# Side-chain replacements in a minibinder against a DUF1318 protein

The target was a DUF1318 domain-containing protein from Hahellaceae.

Target sequence: MSFTRLSKPLRFLAVLPAIALLSLQAWALDLEEAKNQGLIGEQPNGYVAAVVSSPEAEALVQEINAKREDAYVRVAEKNKIDVSKVGALAGKKLIEKSEPGQFVRLPNGQWQKL

Starting binder sequence: EDAFLRLLRRAALGNSKDRREILEAIEDMVEILDRGDFAADDNSAAGRRNYRRIERAFEILVRAIEEDDRKRR

All structures and binding outcomes here were predicted from modeled interfaces, not measured.

## Candidate 1: D34P/A40G

The starting design served as the first reference. Its Asp34, in helix 2, formed a salt bridge with target Lys35 but lay near the like-charged Glu42, while its loop residue Ala40 grazed target Asp70 and Arg74.

D34P/A40G made predicted binding weaker. No reliable pose emerged, though proline may have distorted the helix as well as removing the salt bridge, and glycine may have loosened the loop.

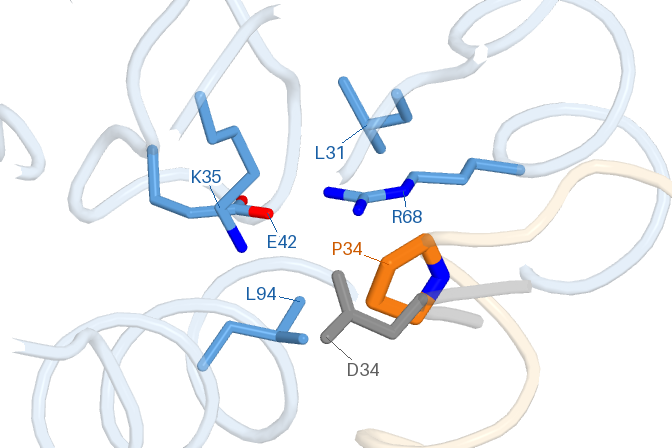
D34P near target Lys35 and Glu42, with the old side chain gray, the new one orange and target residues blue. The close-ups each come from a single predicted structure, whose polar contacts are dashed; only those that persist from model to model count as bonds in the text.

## Candidate 2: E55I

The binder's Glu55, in helix 3, only brushed target Arg74.

Incorporating E55I was predicted to boost affinity, and this candidate became the reference. Ile55 packed against target Ala71 and Arg74, probably because a branched hydrocarbon suited alanine's methyl group and arginine's nonpolar stem. Elsewhere, binder Phe38 gained contact with target Arg68, while binder Val30 lost target Leu94 and binder Tyr51 lost its hydrogen bond to Arg74.

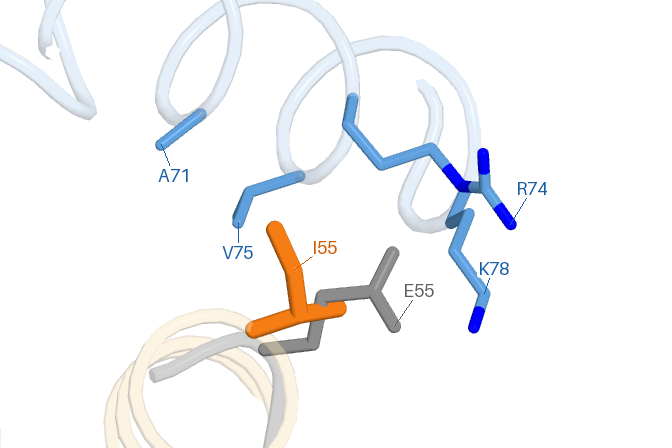
E55I with target Ala71, Arg74, Val75 and Lys78.

## Candidate 3: D42P/E66M

Binder Asp42, in a loop, had no lasting target contact, and Glu66 in helix 3 lightly touched target Asn79 and Ile81.

The modeled complex suggested that D42P/E66M, versus the reference, greatly loosened binding to the target. The pose was too uncertain to explain why, but proline's restricted backbone may have bent the loop unfavorably.

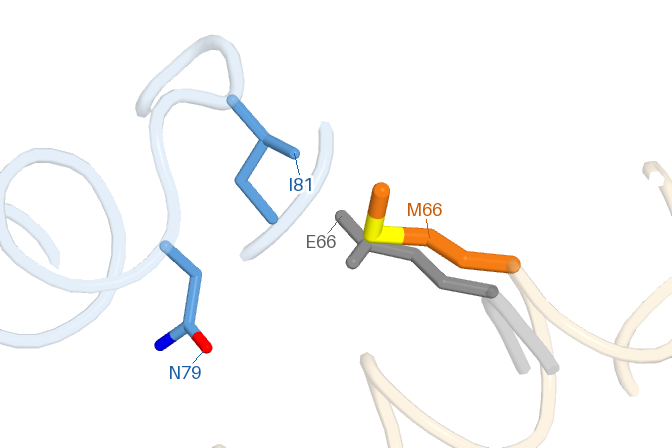
E66M beside target Asn79 and Ile81.

## Candidate 4: F4Y/R63Q/E66M

Phe4, in binder helix 1, rested against target Leu89, Lys92 and Lys93. In helix 3, binder Arg63 and Glu66 both grazed target Asn79, and Glu66 also brushed target Ile81.

The F4Y/R63Q/E66M mutant looked like an improvement in the predictions and became the reference. Tyr4 kept the ring's contacts and added a hydrogen bond to target Glu96, as its hydroxyl allowed. Target Asn79 gained hydrogen bonds with binder Gln63 and Glu59, plus packing from Met66. No single replacement could be credited, but the tolerance of E66M here pointed to D42P as the likelier problem in candidate 3.

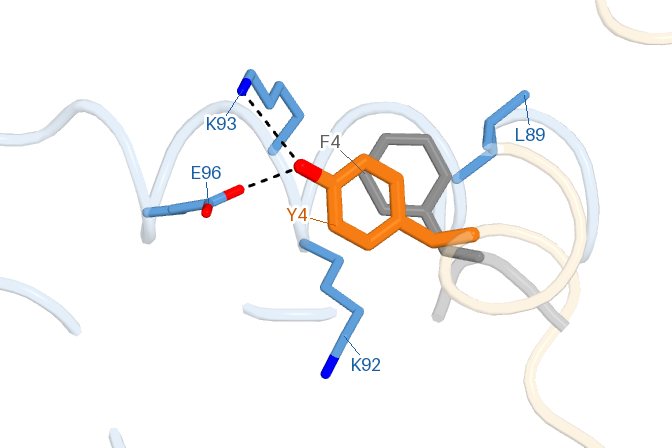
F4Y with target Leu89, Lys92, Lys93 and Glu96.

## Candidate 5: G47A/N50R

Neither Gly47 nor Asn50, both in binder helix 3, touched the target consistently.

In the G47A/N50R variant, the predicted bond with the target was stronger than in the reference, so both replacements were carried forward. The new residues made no lasting target contacts either, leaving the gain unexplained by the interface. Alanine and arginine favor helices more than glycine and asparagine do, so a steadier helix 3 was one possibility.

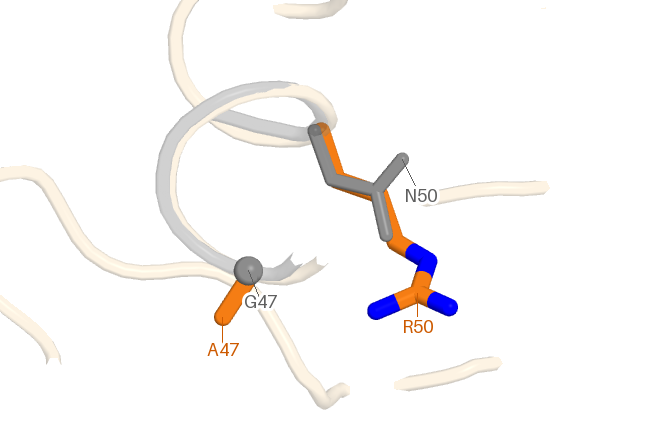
G47A and N50R, with no target residue near enough to draw.

## Candidate 6: I22V/V30I

In binder helix 2, Ile22 had no regular target partner, whereas Val30 lay against target Lys93 and Lys97.

With I22V/V30I in place, the target was predicted to be engaged worse than by the reference. Ile30 met the same lysines, so the contacts offered no explanation. Added bulk at position 30 or poorer packing within the binder at position 22 could have been responsible.

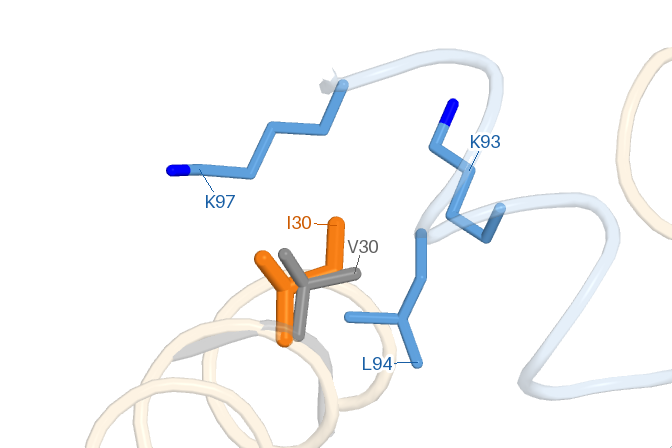
V30I with target Lys93, Leu94 and Lys97.

## Candidate 7: L8M/F58W/I65T

Leu8, in binder helix 1, skimmed target Lys93. In helix 3, binder Phe58 sat among target Tyr72, Val75, Val86, Leu89 and Ala90, and binder Ile65 also leaned on Leu89.

L8M/F58W/I65T made predicted binding far weaker, with no dependable pose. Tryptophan may have been too large for this hydrophobic patch, and threonine too polar beside Leu89, but the effects could not be separated.

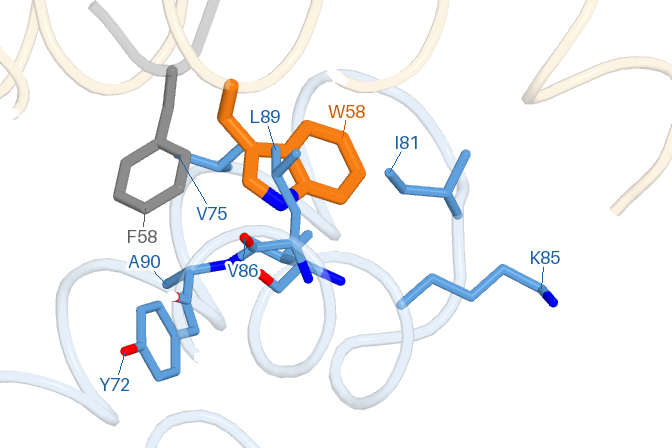
F58W, overlaid on the earlier design's pose, among target Tyr72, Val75, Val86, Leu89 and Ala90.

## Candidate 8: D37E/F38P

In the loop after binder helix 2, Asp37 grazed target Lys67, and its neighbor Phe38 lay against target Lys67 and Arg68.

Incorporating D37E/F38P was predicted to reduce affinity sharply, and the binder could not be placed reliably. A plausible cause was that proline removed a flat ring suited to the long stems of those basic residues while also constraining the loop.

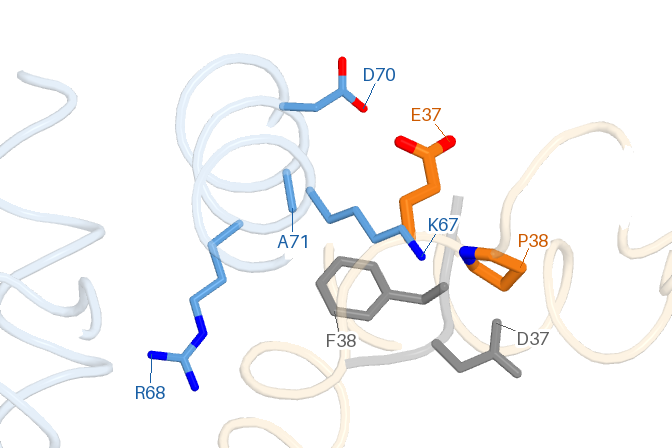
F38P and D37E, overlaid on the earlier design's pose, near target Lys67 and Arg68.

## Candidate 9: L33W/V62A

Leu33, in binder helix 2, nestled against target Arg68, Tyr72 and Leu94 and made a backbone hydrogen bond to Arg68. Binder Val62, in helix 3, contacted target Asn79 and Ile81.

Modeling suggested that L33W/V62A bound much more loosely than the reference. No clear pose remained. Tryptophan might have overfilled one site while alanine left a gap at the other.

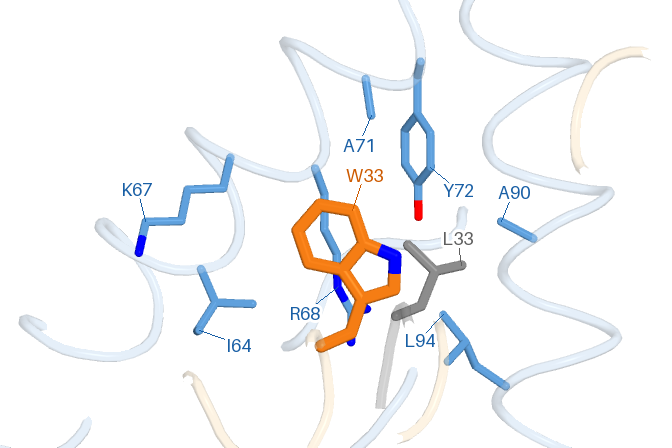
L33W among target residues including Arg68, Tyr72 and Leu94.

## Candidate 10: Y4R/L8Y/F38G

In the model of the current reference, binder helix 1 residues Tyr4 and Leu8 only brushed target Leu89 and Lys93, respectively. The binder's loop residue Phe38 rested on target Lys67 and Arg68.

The Y4R/L8Y/F38G mutant looked like a large step backward in the predictions and gave no trustworthy pose. Glycine removed the loop's aromatic side chain, and arginine brought positive charge toward a lysine-rich target surface. Either could have hurt, as could the larger Tyr8.

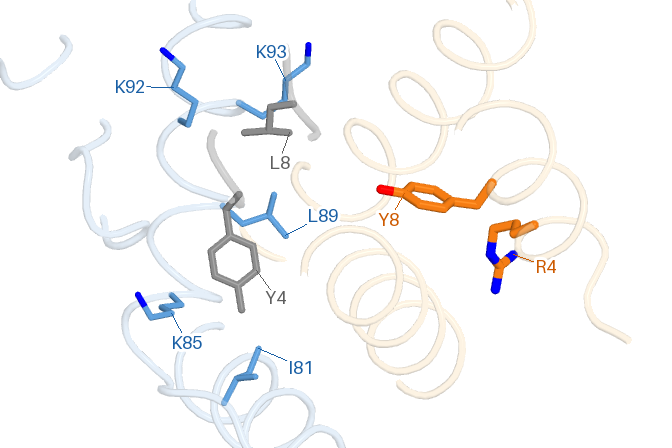
Y4R and L8Y, overlaid on the earlier design's pose, near target Leu89, Lys92 and Lys93.

## Candidate 11: D37A/F38M

The binder loop still held Asp37 at the edge of target Lys67, and Phe38 against both that lysine and target Arg68.

In the D37A/F38M variant, the computed bond with the target was far weaker than in the reference, and the pose was uncertain. Since proline, glycine and now hydrophobic methionine had all accompanied large losses, position 38 probably needed its aromatic ring, although it was never changed alone.

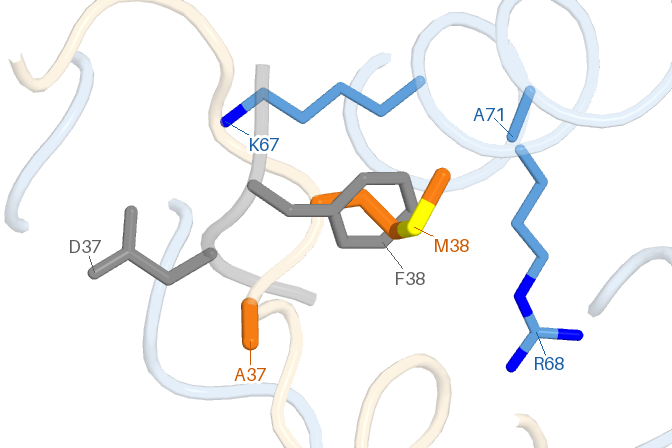
F38M and D37A with target Lys67, Arg68 and Ala71.

## Candidate 12: V30L

Val30, in binder helix 2, sat against target Lys93 and Lys97.

With V30L in place, the target was predicted to be engaged far worse than by the reference. Leu30 kept both lysines and even reached target Leu94, so an extra contact did not mean a better fit. This lone replacement suggested that the site suited compact valine and that a longer side chain disturbed the packing, consistent with the isoleucine in candidate 6.

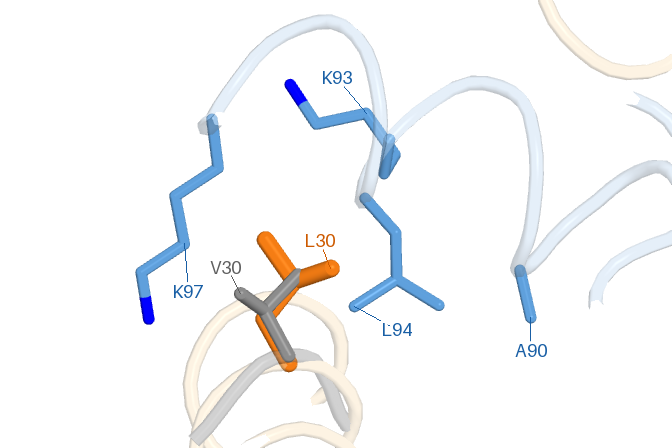
V30L with target Ala90, Lys93, Leu94 and Lys97.

## Candidate 13: E59I/I65V

Glu59, in binder helix 3, lay along target Lys78, formed a salt bridge with it and hydrogen-bonded to target Asn79. Binder Ile65 touched target Leu89.

E59I/I65V made predicted binding much weaker. Ile59 still touched Lys78 and Val65 still reached Leu89, but both polar links were gone, a likely source of the loss. Other contacts shifted too. Binder Phe58 lost target Val86 and Leu89, and binder Met29 lost target Ala90, while binder Tyr51 and Leu61 gained target Arg74 and Lys93, respectively.

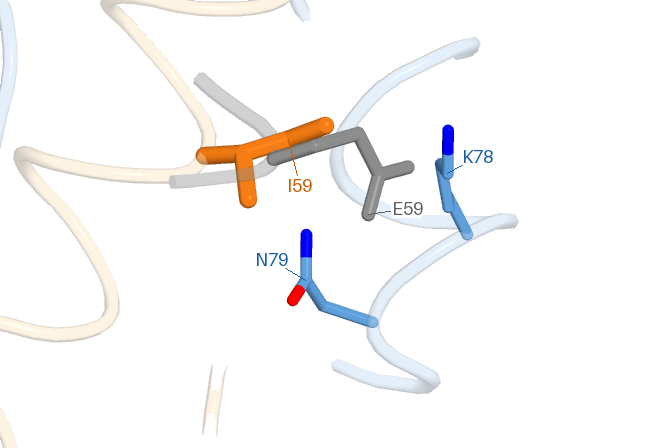
E59I beside target Lys78 and Asn79.

## Candidate 14: L33F/M66A

Leu33, in binder helix 2, contacted target Arg68, Tyr72 and Leu94, with a backbone hydrogen bond to Arg68. Binder Met66, in helix 3, only grazed target Asn79 in this reference.

Incorporating L33F/M66A was predicted to reduce affinity. Phe33 kept the same neighbors but lost the hydrogen bond, and binder Phe58 and Leu61 slipped off target Leu89. As with tryptophan earlier, a bulky ring may have displaced the backbone, though M66A could also have contributed.

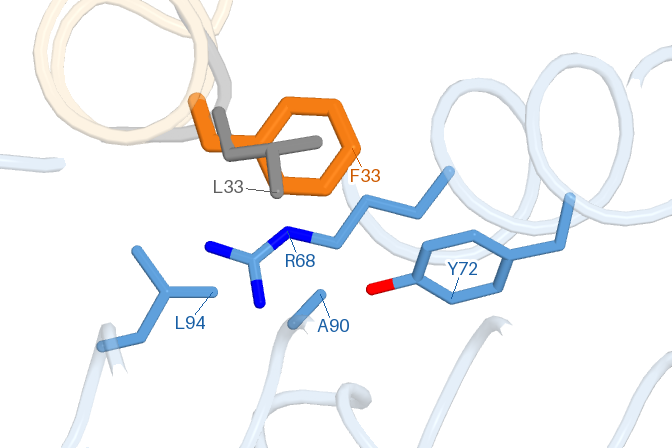
L33F with target Arg68, Tyr72, Ala90 and Leu94.

## Candidate 15: I26F/N43S

Ile26, in binder helix 2, leaned on target Lys93. The binder's loop residue Asn43 had no lasting target contact.

The modeled complex suggested that I26F/N43S, versus the reference, tightened binding to the target, and it became the new reference. Phe26 spanned target Leu89 and Lys93, while Ser43 found no steady partner. Binder Val30 regained target Leu94, although binder Phe58 lost Leu89. The broader ring probably covered this nonpolar surface better, but an effect of serine on the loop could not be excluded.

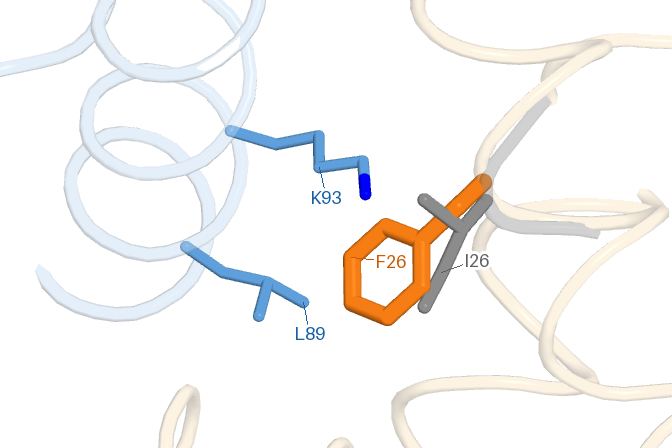
I26F beside target Leu89 and Lys93.

## Candidate 16: L5E/V30I/E59A

Leu5, in binder helix 1, made no consistent target contact, while Val30 in helix 2 touched target Lys93, Leu94 and Lys97. Binder Glu59, in helix 3, held its salt bridge to target Lys78 and hydrogen bond to Asn79.

The L5E/V30I/E59A mutant looked like a major step backward in the predictions. Ile30 added target Ala90 and binder Ile55 reached Lys78, but Ala59 retained no steady contact. Binder Tyr4 lost target Lys92 and its hydrogen bond to Glu96, and binder Met29 lost Ala90. The missing carboxylate and the extra bulk at position 30 both fitted earlier losses, though neither was isolated here.

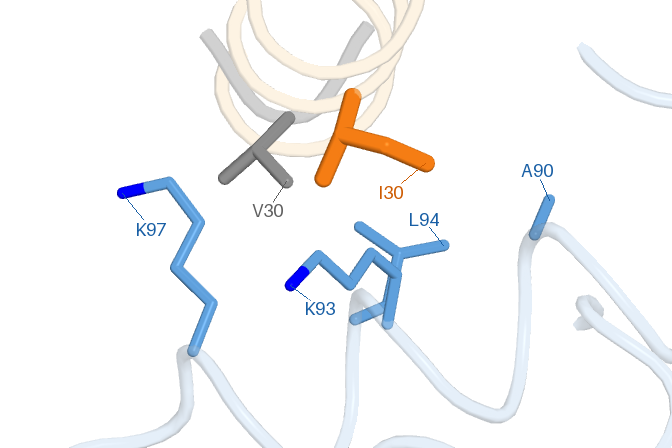
V30I with target Ala90, Lys93, Leu94 and Lys97.

## The resulting design

Candidate 15 was the best overall, with predicted binding far better than the start. It carried F4Y/I26F/N43S/G47A/N50R/E55I/R63Q/E66M.

Final binder sequence: EDAYLRLLRRAALGNSKDRREILEAFEDMVEILDRGDFAADDSSAAARRRYRRIIRAFEILVQAIMEDDRKRR

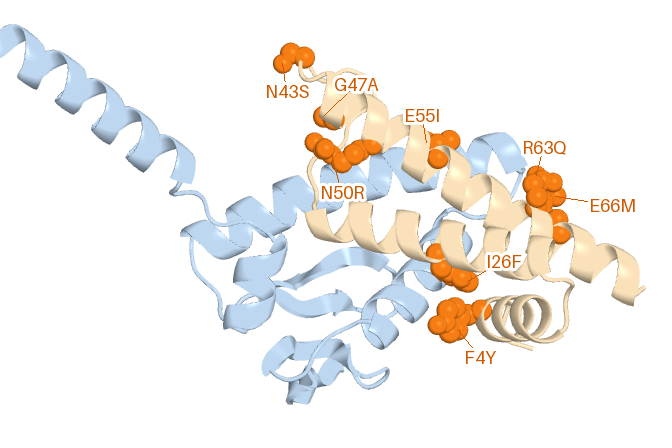
The final complex, with the target pale blue, the binder pale orange and side chains that differ from the start as orange spheres.

## What this target wanted from a binder

The predictions favored closely fitted nonpolar side chains along the target's helices. Binder Phe58 covered target Tyr72, Val75, Val86 and Ala90, binder Tyr4 and Phe26 shared target Leu89 and Lys93, and binder Phe38 lay against target Lys67 and Arg68. Aliphatic residues suited binder positions 30 (valine), 33 (leucine) and 55 (isoleucine), the last being the only gain traced to a single replacement.

Around that core, the favored design kept matched polar groups: binder Glu59 with target Lys78 and Asn79, binder Gln63 with Asn79, binder Asp34 with target Lys35, and binder Tyr4 with target Glu96. Helix-favoring residues at binder positions 47 and 50 helped as a pair without steadily touching the target.

The predictions disfavored enlarging binder Val30, most clearly to leucine. On the less certain evidence of combined replacements, they also argued against aromatic rings at 33, tryptophan at 58, proline at 34 or 42, and giving up the ring of Phe38 or the carboxylate of Glu59.